# Side-chain substitutions in a nanobody against a Bacillus nucleotidyltransferase domain protein

The target was a nucleotidyltransferase domain-containing protein from the Bacillus cereus group.

Target sequence: MNEKAQKELHTLVKQITNTNQEVVKVILFGSYAYGSPNEDSDFDLCVLVNDTVENVREIRKQIHLSVYEIMETPIDLMVYQVSKFKARASNVVTLEYKIDKEGVVLHGEQ

Starting nanobody, numbered sequentially along the chain: QVQLVESGGGLVQVGGSLRLSCVVSGSLFDISSVGWYRQAPGKRREMVADISEGGSTKYAGSVKGRFTISRDNAKKTSYLQMNNVKPEDTGVYYCRLKLLLQYWGQGTQVTVSS

In silico complex, binder last:
Amino acid sequence: MNEKAQKELHTLVKQITNTNQEVVKVILFGSYAYGSPNEDSDFDLCVLVNDTVENVREIRKQIHLSVYEIMETPIDLMVYQVSKFKARASNVVTLEYKIDKEGVVLHGEQ
Amino acid sequence: QVQLVESGGGLVQVGGSLRLSCVVSGSLFDISSVGWYRQAPGKRREMVADISEGGSTKYAGSVKGRFTISRDNAKKTSYLQMNNVKPEDTGVYYCRLKLLLQYWGQGTQVTVSS
Repeated sequence: MNEKAQKELHTLVKQITNTNQEVVKVILFGSYAYGSPNEDSDFDLCVLVNDTVENVREIRKQIHLSVYEIMETPIDLMVYQVSKFKARASNVVTLEYKIDKEGVVLHGEQ
Repeated sequence: QVQLVESGGGLVQVGGSLRLSCVVSGSLFDISSVGWYRQAPGKRREMVADISEGGSTKYAGSVKGRFTISRDNAKKTSYLQMNNVKPEDTGVYYCRLKLLLQYWGQGTQVTVSS
């Protein structure tokens, strides 16, 4: 992962966490985390929010809007309440399991 | 692209002082943490001191009160001031830059003699 991508991700995570207080954790997955990214690769971000968030679809929109104007590399955004992510990640055949085991934590406790 | 170059190592008498420098190339210095690590022969590399992008510091217990880490963002440089050195401070000292990835220098030898 080159210097440009690292600076972009740092800026994105700062913006996400500063403008969306419900965010507990941000995890990078996909090609930038464990693959070979190219010029066309998106940032795959998994964002965990407090379980008190009732409307995950609405918070996903708010997060995306908060970074829209500073975004250079396109972002694929997945948003979960912490408890729902943990439940899905307990099953070894899920994408959430792989994110939990192999993803790069950009914000929050590991 | 990112390179770290340590300097300032050498021979120092017990109880003496030495200042190490780490110059960082590239664009990540200002937003990254900087650490100093050391490795004596036959031992694992150990953390000596760390300074965050915001200037918060941490020290290994064995050097607390004797060593001071600092950074100068204008010069892209971190310093390790080593005071009242002891024989157990002998080793190769490495600078580490960390944001999402870690980068290491080649190291500089410090030898404490009586």

All structures and binding effects described here were computed, and none were measured.

## L to A at position 100

The first candidate changed L to A at position 100 in CDR3, where the leucine had rested against the target's M1, Q6, L9 and L106. When this substitution was introduced, the predicted complex was much weaker. No reliable binding geometry emerged. In this template, a lone methyl group probably left the hydrophobic surface at L9 and L106 uncovered.

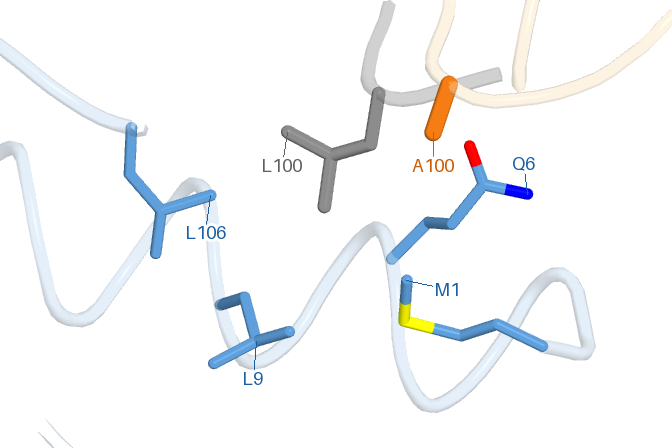
L to A at position 100, overlaid on the template's pose near M1, Q6, L9 and L106, with the old side chain gray, the new one orange and target residues blue. In every panel, a dashed line is a polar contact in that particular model; some don't hold up in repeat predictions, and the text doesn't count them.

## S to F at position 27 and L to E at position 100

The starting design, still the template, next received S to F at position 27 and L to E at position 100. S27 in CDR1 had hydrogen-bonded to the target's E3, and L100 had covered the patch around L9. Predicted binding suffered severely, and the pose became uncertain. Losing the serine hydroxyl or placing a charge against nonpolar residues could each have been responsible.

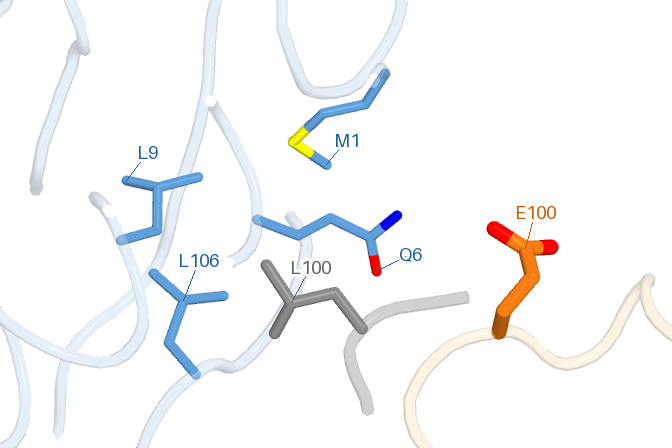
L to E at position 100, overlaid on the template's pose beside the target's M1, Q6, L9 and L106.

## G to D at position 54 and L to D at position 99

This candidate combined G to D at position 54 with L to D at position 99. G54 in CDR2 had made no consistent contact, while L99 in CDR3 had lain against the target's Q6 and H10. As far as predicted binding went, the pair was detrimental. The nanobody could not be placed with confidence. Trading a contacting leucine for a short, charged group seemed the likelier cause, though neither substitution was tested alone.

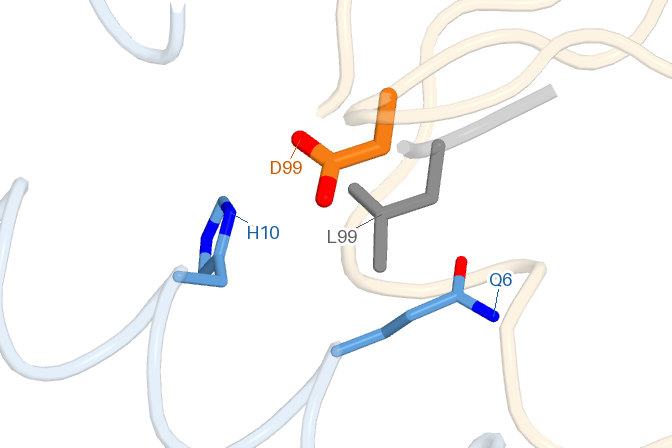
L to D at position 99, with the target's Q6 and H10.

## L to S at position 100

With L to S at position 100, a small polar residue replaced the leucine touching the target's M1, Q6, L9 and L106. Modeling suggested that the binder lost much of its affinity. Again no dependable pose was found, suggesting that this template relied on L100 to cover the nonpolar patch.

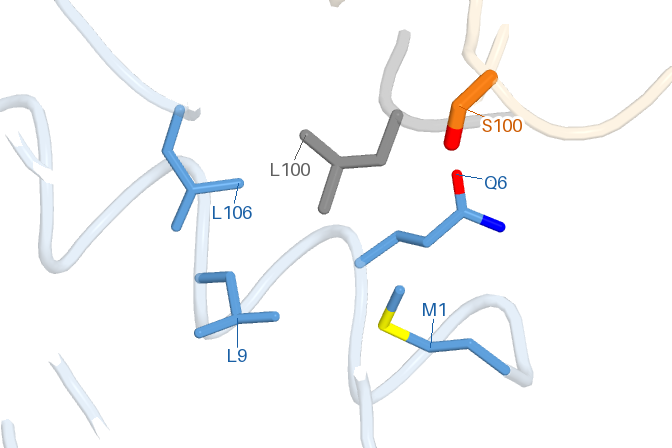
L to S at position 100, overlaid on the template's pose near the target's M1, Q6, L9 and L106.

## E to Y at position 53

The substitution E to Y at position 53 removed a CDR2 glutamate that had formed a salt bridge with the target's K14. Predicted binding afterward was sharply reduced, tentatively so because the pose was unresolved. A neutral tyrosine could not preserve the charge pairing, and its bulk may also have fitted poorly.

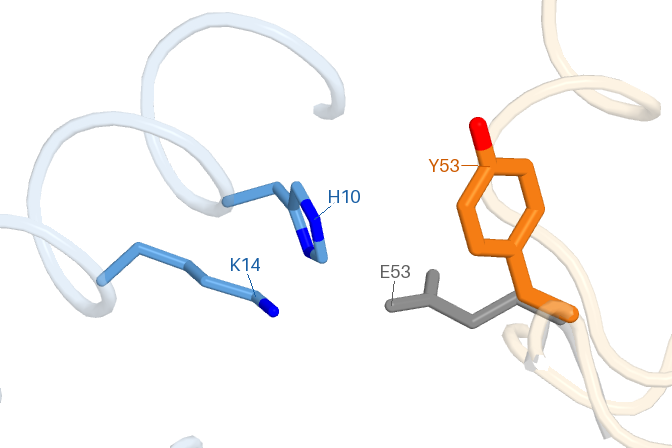
E to Y at position 53, overlaid on the template's pose beside the target's H10 and K14.

## Y to M at position 103

At the end of CDR3, Y to M at position 103 replaced a hydrogen-bond partner of the target's Q6. With methionine introduced, the modeled complex was far weaker. It had no well-defined arrangement. The flexible thioether presumably could not stand in for a hydroxyl held on a rigid ring.

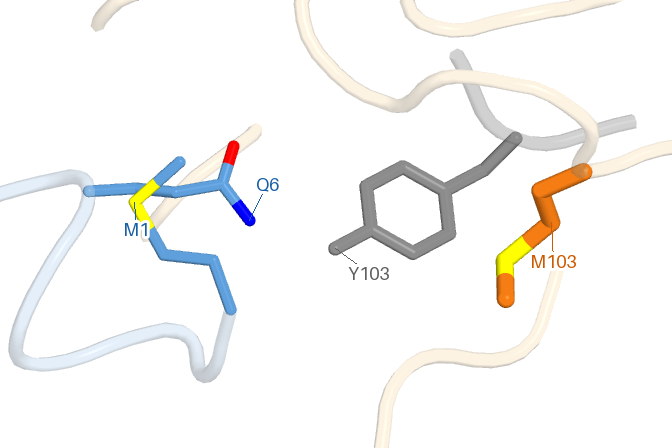
Y to M at position 103, overlaid on the template's pose near the target's M1 and Q6.

## I to L at position 31

In CDR1, I to L at position 31 altered the branching of a side chain that had touched the target's K7 and H10. On the matter of this exchange, predicted binding was essentially unaffected, and the template stayed as it was. L31 kept the contact with K7 but not with H10. Similar size and hydrophobicity were apparently sufficient.

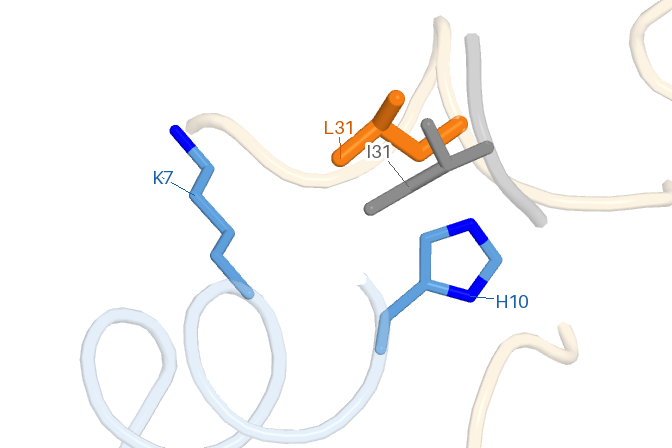
I to L at position 31, with the target's K7 and H10.

## L to Y at position 99

The next candidate carried L to Y at position 99, the CDR3 site facing the target's Q6 and H10. For predicted binding, the substitution was strongly beneficial, and this candidate became the template. Y99 touched the same residues, and the nanobody's framework residue V2 gained a backbone hydrogen bond to the target's E3. The broad ring probably fitted this face of the helix more fully than leucine had.

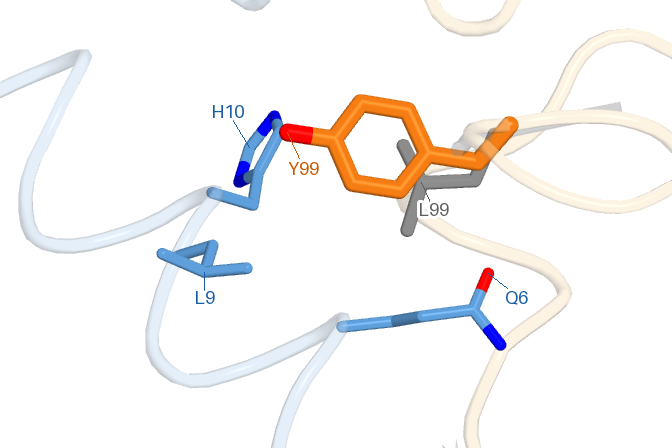
L to Y at position 99, with the target's Q6, L9 and H10.

## G to S at position 26 and Y to F at position 103

The Y99 template received G to S at position 26 and Y to F at position 103. G26 in CDR1 had only grazed the target's E3, whereas Y103 had hydrogen-bonded to Q6. Modeling suggested a large loss of affinity, with no trustworthy pose. Like methionine, phenylalanine lacked the hydroxyl that could bond to Q6, but the loss of glycine might also have contributed.

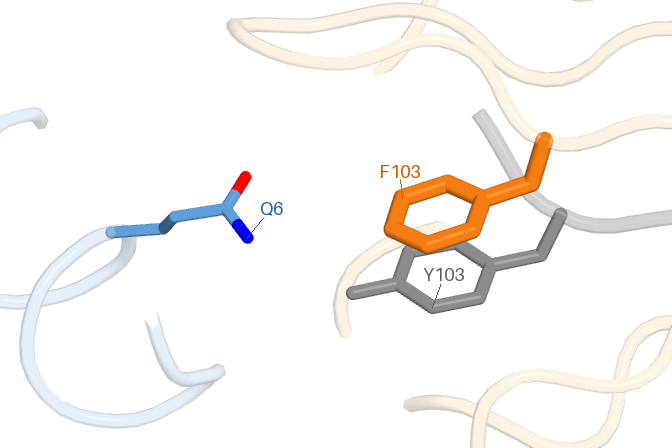
Y to F at position 103, with the target's Q6.

## G to N at position 26

G to N at position 26 added an amide side chain where glycine had made marginal contact with the target's E3. Binding after this substitution was predicted to be reduced. The nanobody's N26 and S27 both formed hydrogen bonds to the target's K7, but those from V2 and S27 to E3 disappeared. The loop seemed to have exchanged its hold on E3 for a less useful one, perhaps because it needed glycine's backbone freedom.

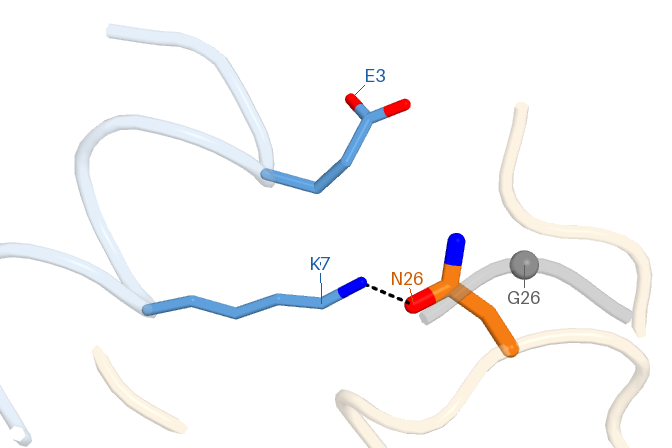
G to N at position 26, with the target's E3 and K7.

## L to V at position 101

In CDR3, L to V at position 101 shortened a residue that had touched the target's Q6 and formed a backbone hydrogen bond with it. When valine was introduced, the predicted complex was tighter, and the substitution joined Y99 in the template. V101 kept these interactions, while the bond from the nanobody's V2 to E3 was lost. The contacts did not explain the gain.

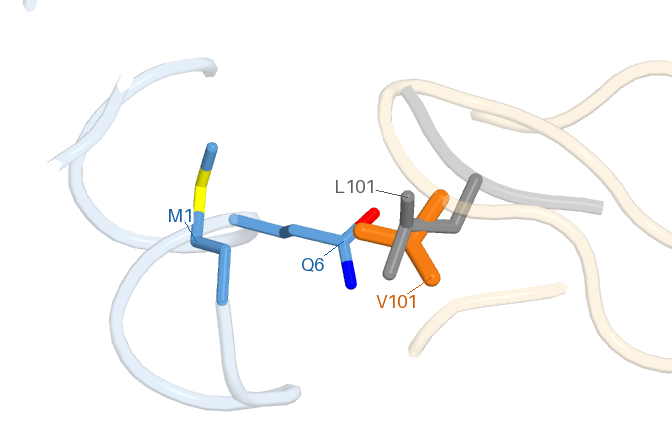
L to V at position 101, with the target's M1 and Q6.

## S to T at position 27

S to T at position 27 added a methyl group to a serine that had hydrogen-bonded to the target's E3 and leaned on K7. Predicted binding was about the same, so S27 was retained. T27 gave up the K7 contact but preserved the bonding to E3, which was probably the more important role.

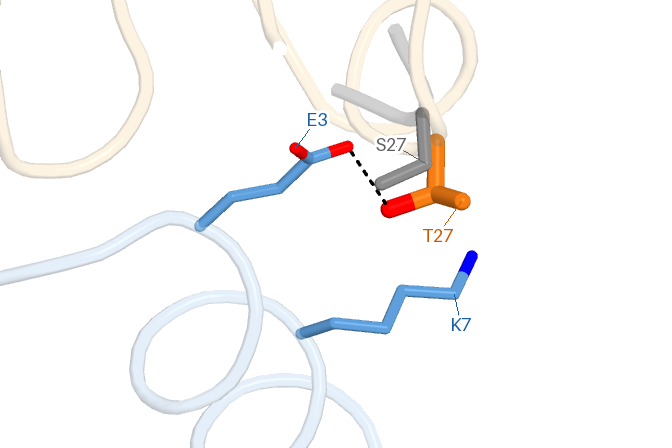
S to T at position 27, with the target's E3 and K7.

## Y to R at position 99

Y to R at position 99 put a flexible, charged chain in place of the ring lying against the target's Q6 and H10. As far as modeled binding went, this was highly detrimental. R99 hydrogen-bonded to H10, but the ring's packing was gone, as were the backbone hydrogen bonds from the nanobody's L100 and V101 to Q6. The tyrosine had apparently helped seat the neighboring part of CDR3.

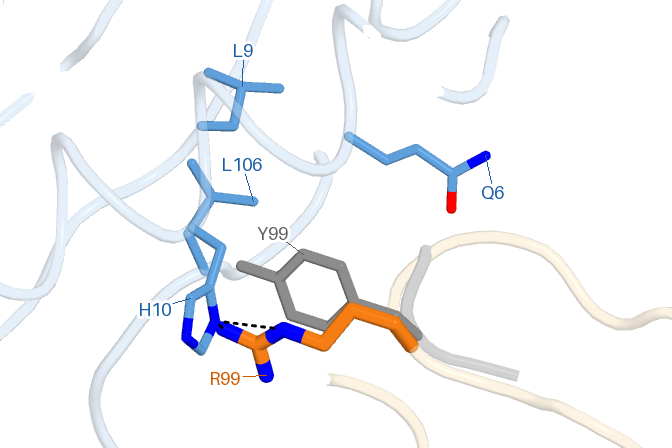
Y to R at position 99, with the target's Q6, L9, H10 and L106.

## Y to S at position 99

Y to S at position 99 kept a hydroxyl but removed the ring that had contacted the target's Q6 and H10. Modeling suggested that the binder lost a great deal of affinity. S99 hydrogen-bonded to Q6 and the nanobody's E53 to H10, yet L100 and V101 again lost their backbone bonds to Q6. New polar contacts seemed unable to replace a broad packing surface.

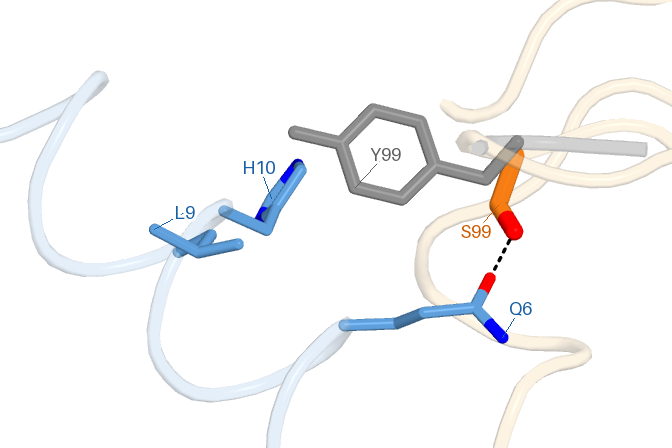
Y to S at position 99, with the target's Q6, L9 and H10.

## G to D at position 54 and L to A at position 100

The template containing Y99 and V101 received G to D at position 54 and L to A at position 100. G54 had had no lasting target contact. L100 had touched the target's M1, Q6, L9 and L106, with a backbone hydrogen bond to Q6. Predicted binding after the pair was improved, and both were carried forward.

A100 kept the interactions with M1 and Q6, while Y99 now reached L9 and L106 and hydrogen-bonded to the backbone of H10. The tyrosine may thus have taken over the leucine's role, which would explain why alanine was tolerated here but not beside L99. D54 made no consistent contact, but its neighbor E53 gained packing and a hydrogen bond with H10 and recovered the salt bridge to K14, which had lapsed in the template. Neither substitution could be credited alone.

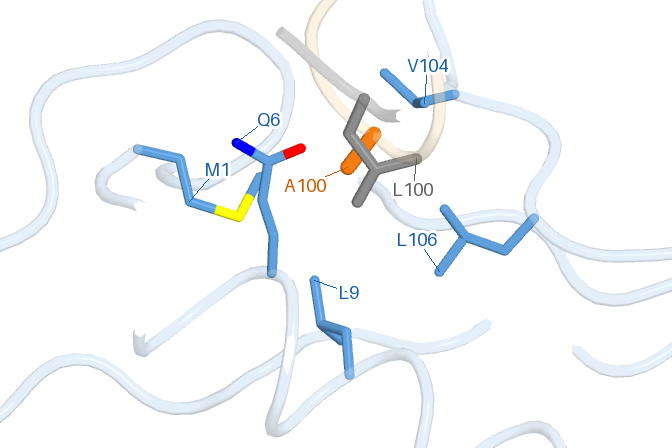
L to A at position 100, with the target's M1, Q6, L9, V104 and L106.

## S to T at position 27 and I to M at position 31

This candidate paired S to T at position 27 with I to M at position 31. S27 had bonded to the target's E3 and touched K7, and I31 had rested on K7 and H10. With both introduced, the predicted complex was much weaker, and its geometry was uncertain. Threonine had been neutral in an earlier template, so the flexible, unbranched methionine was the likelier cause, although a joint effect remained possible.

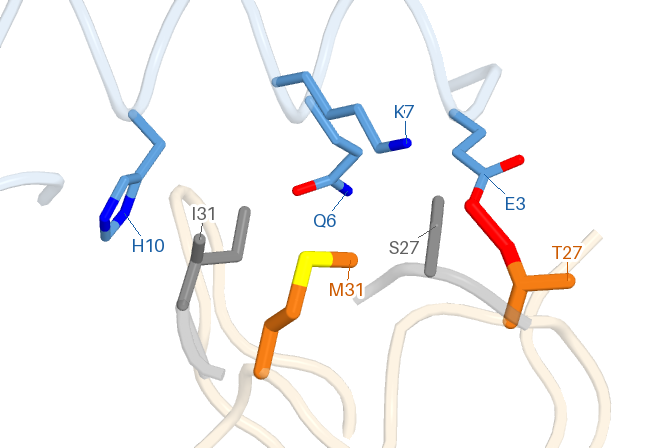
S to T at position 27 and I to M at position 31, with the target's E3, Q6, K7 and H10.

## I to T at position 31

I to T at position 31 placed a smaller, polar residue at the site touching the target's K7 and H10. Predicted binding suffered heavily, no convincing pose emerged, and the template was kept. Threonine shared isoleucine's branching but probably offered too little nonpolar surface to the hydrocarbon stem of K7.

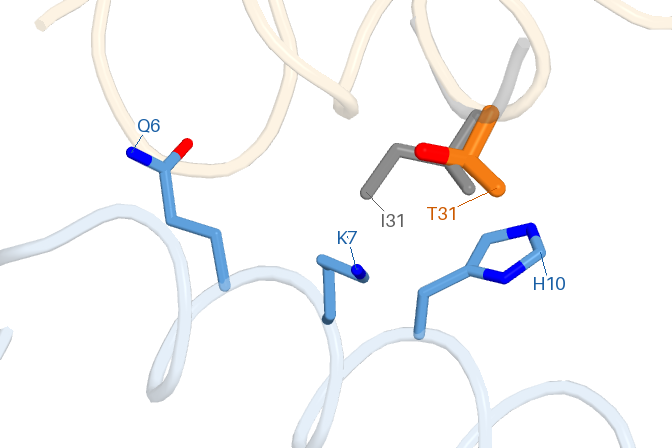
I to T at position 31, overlaid on the template's pose near the target's Q6, K7 and H10.

## The final design

The best design carried G to D at position 54, L to Y at position 99, L to A at position 100 and L to V at position 101. It was predicted to bind far better than the starting nanobody, and its interface was modeled with confidence.

Final sequence: QVQLVESGGGLVQVGGSLRLSCVVSGSLFDISSVGWYRQAPGKRREMVADISEDGSTKYAGSVKGRFTISRDNAKKTSYLQMNNVKPEDTGVYYCRLKYAVQYWGQGTQVTVSS

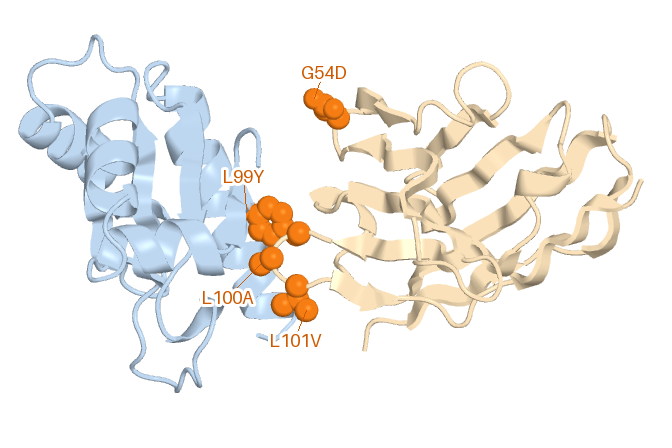
The final complex, with the target pale blue, the nanobody pale orange and the side chains that differ from the start as orange spheres.

## What the target asked of a binder

The predictions favored a binder that followed the target's N-terminal helix from E3 to K14 and covered the adjoining strand residue L106. CDR3 supplied the core, with tyrosine at position 99 against Q6, L9, H10 and L106, backbone hydrogen bonds to Q6 from positions 100 and 101, and tyrosine at position 103 also bonding to Q6. Valine was preferred to leucine at position 101. Position 100 needed leucine in the starting design, and alanine was favored only in the company of Y99, V101 and D54.

Around this core, the models favored glycine at position 26, a small hydroxyl-bearing residue at position 27 for the target's E3, isoleucine or leucine at position 31 against K7, and glutamate at position 53 for H10 and K14. They argued against small polar or charged residues at positions 99 and 100, threonine at position 31, removal of the charge at position 53 or the hydroxyl at position 103, and new hydrogen bonds gained at the expense of those to E3 and Q6.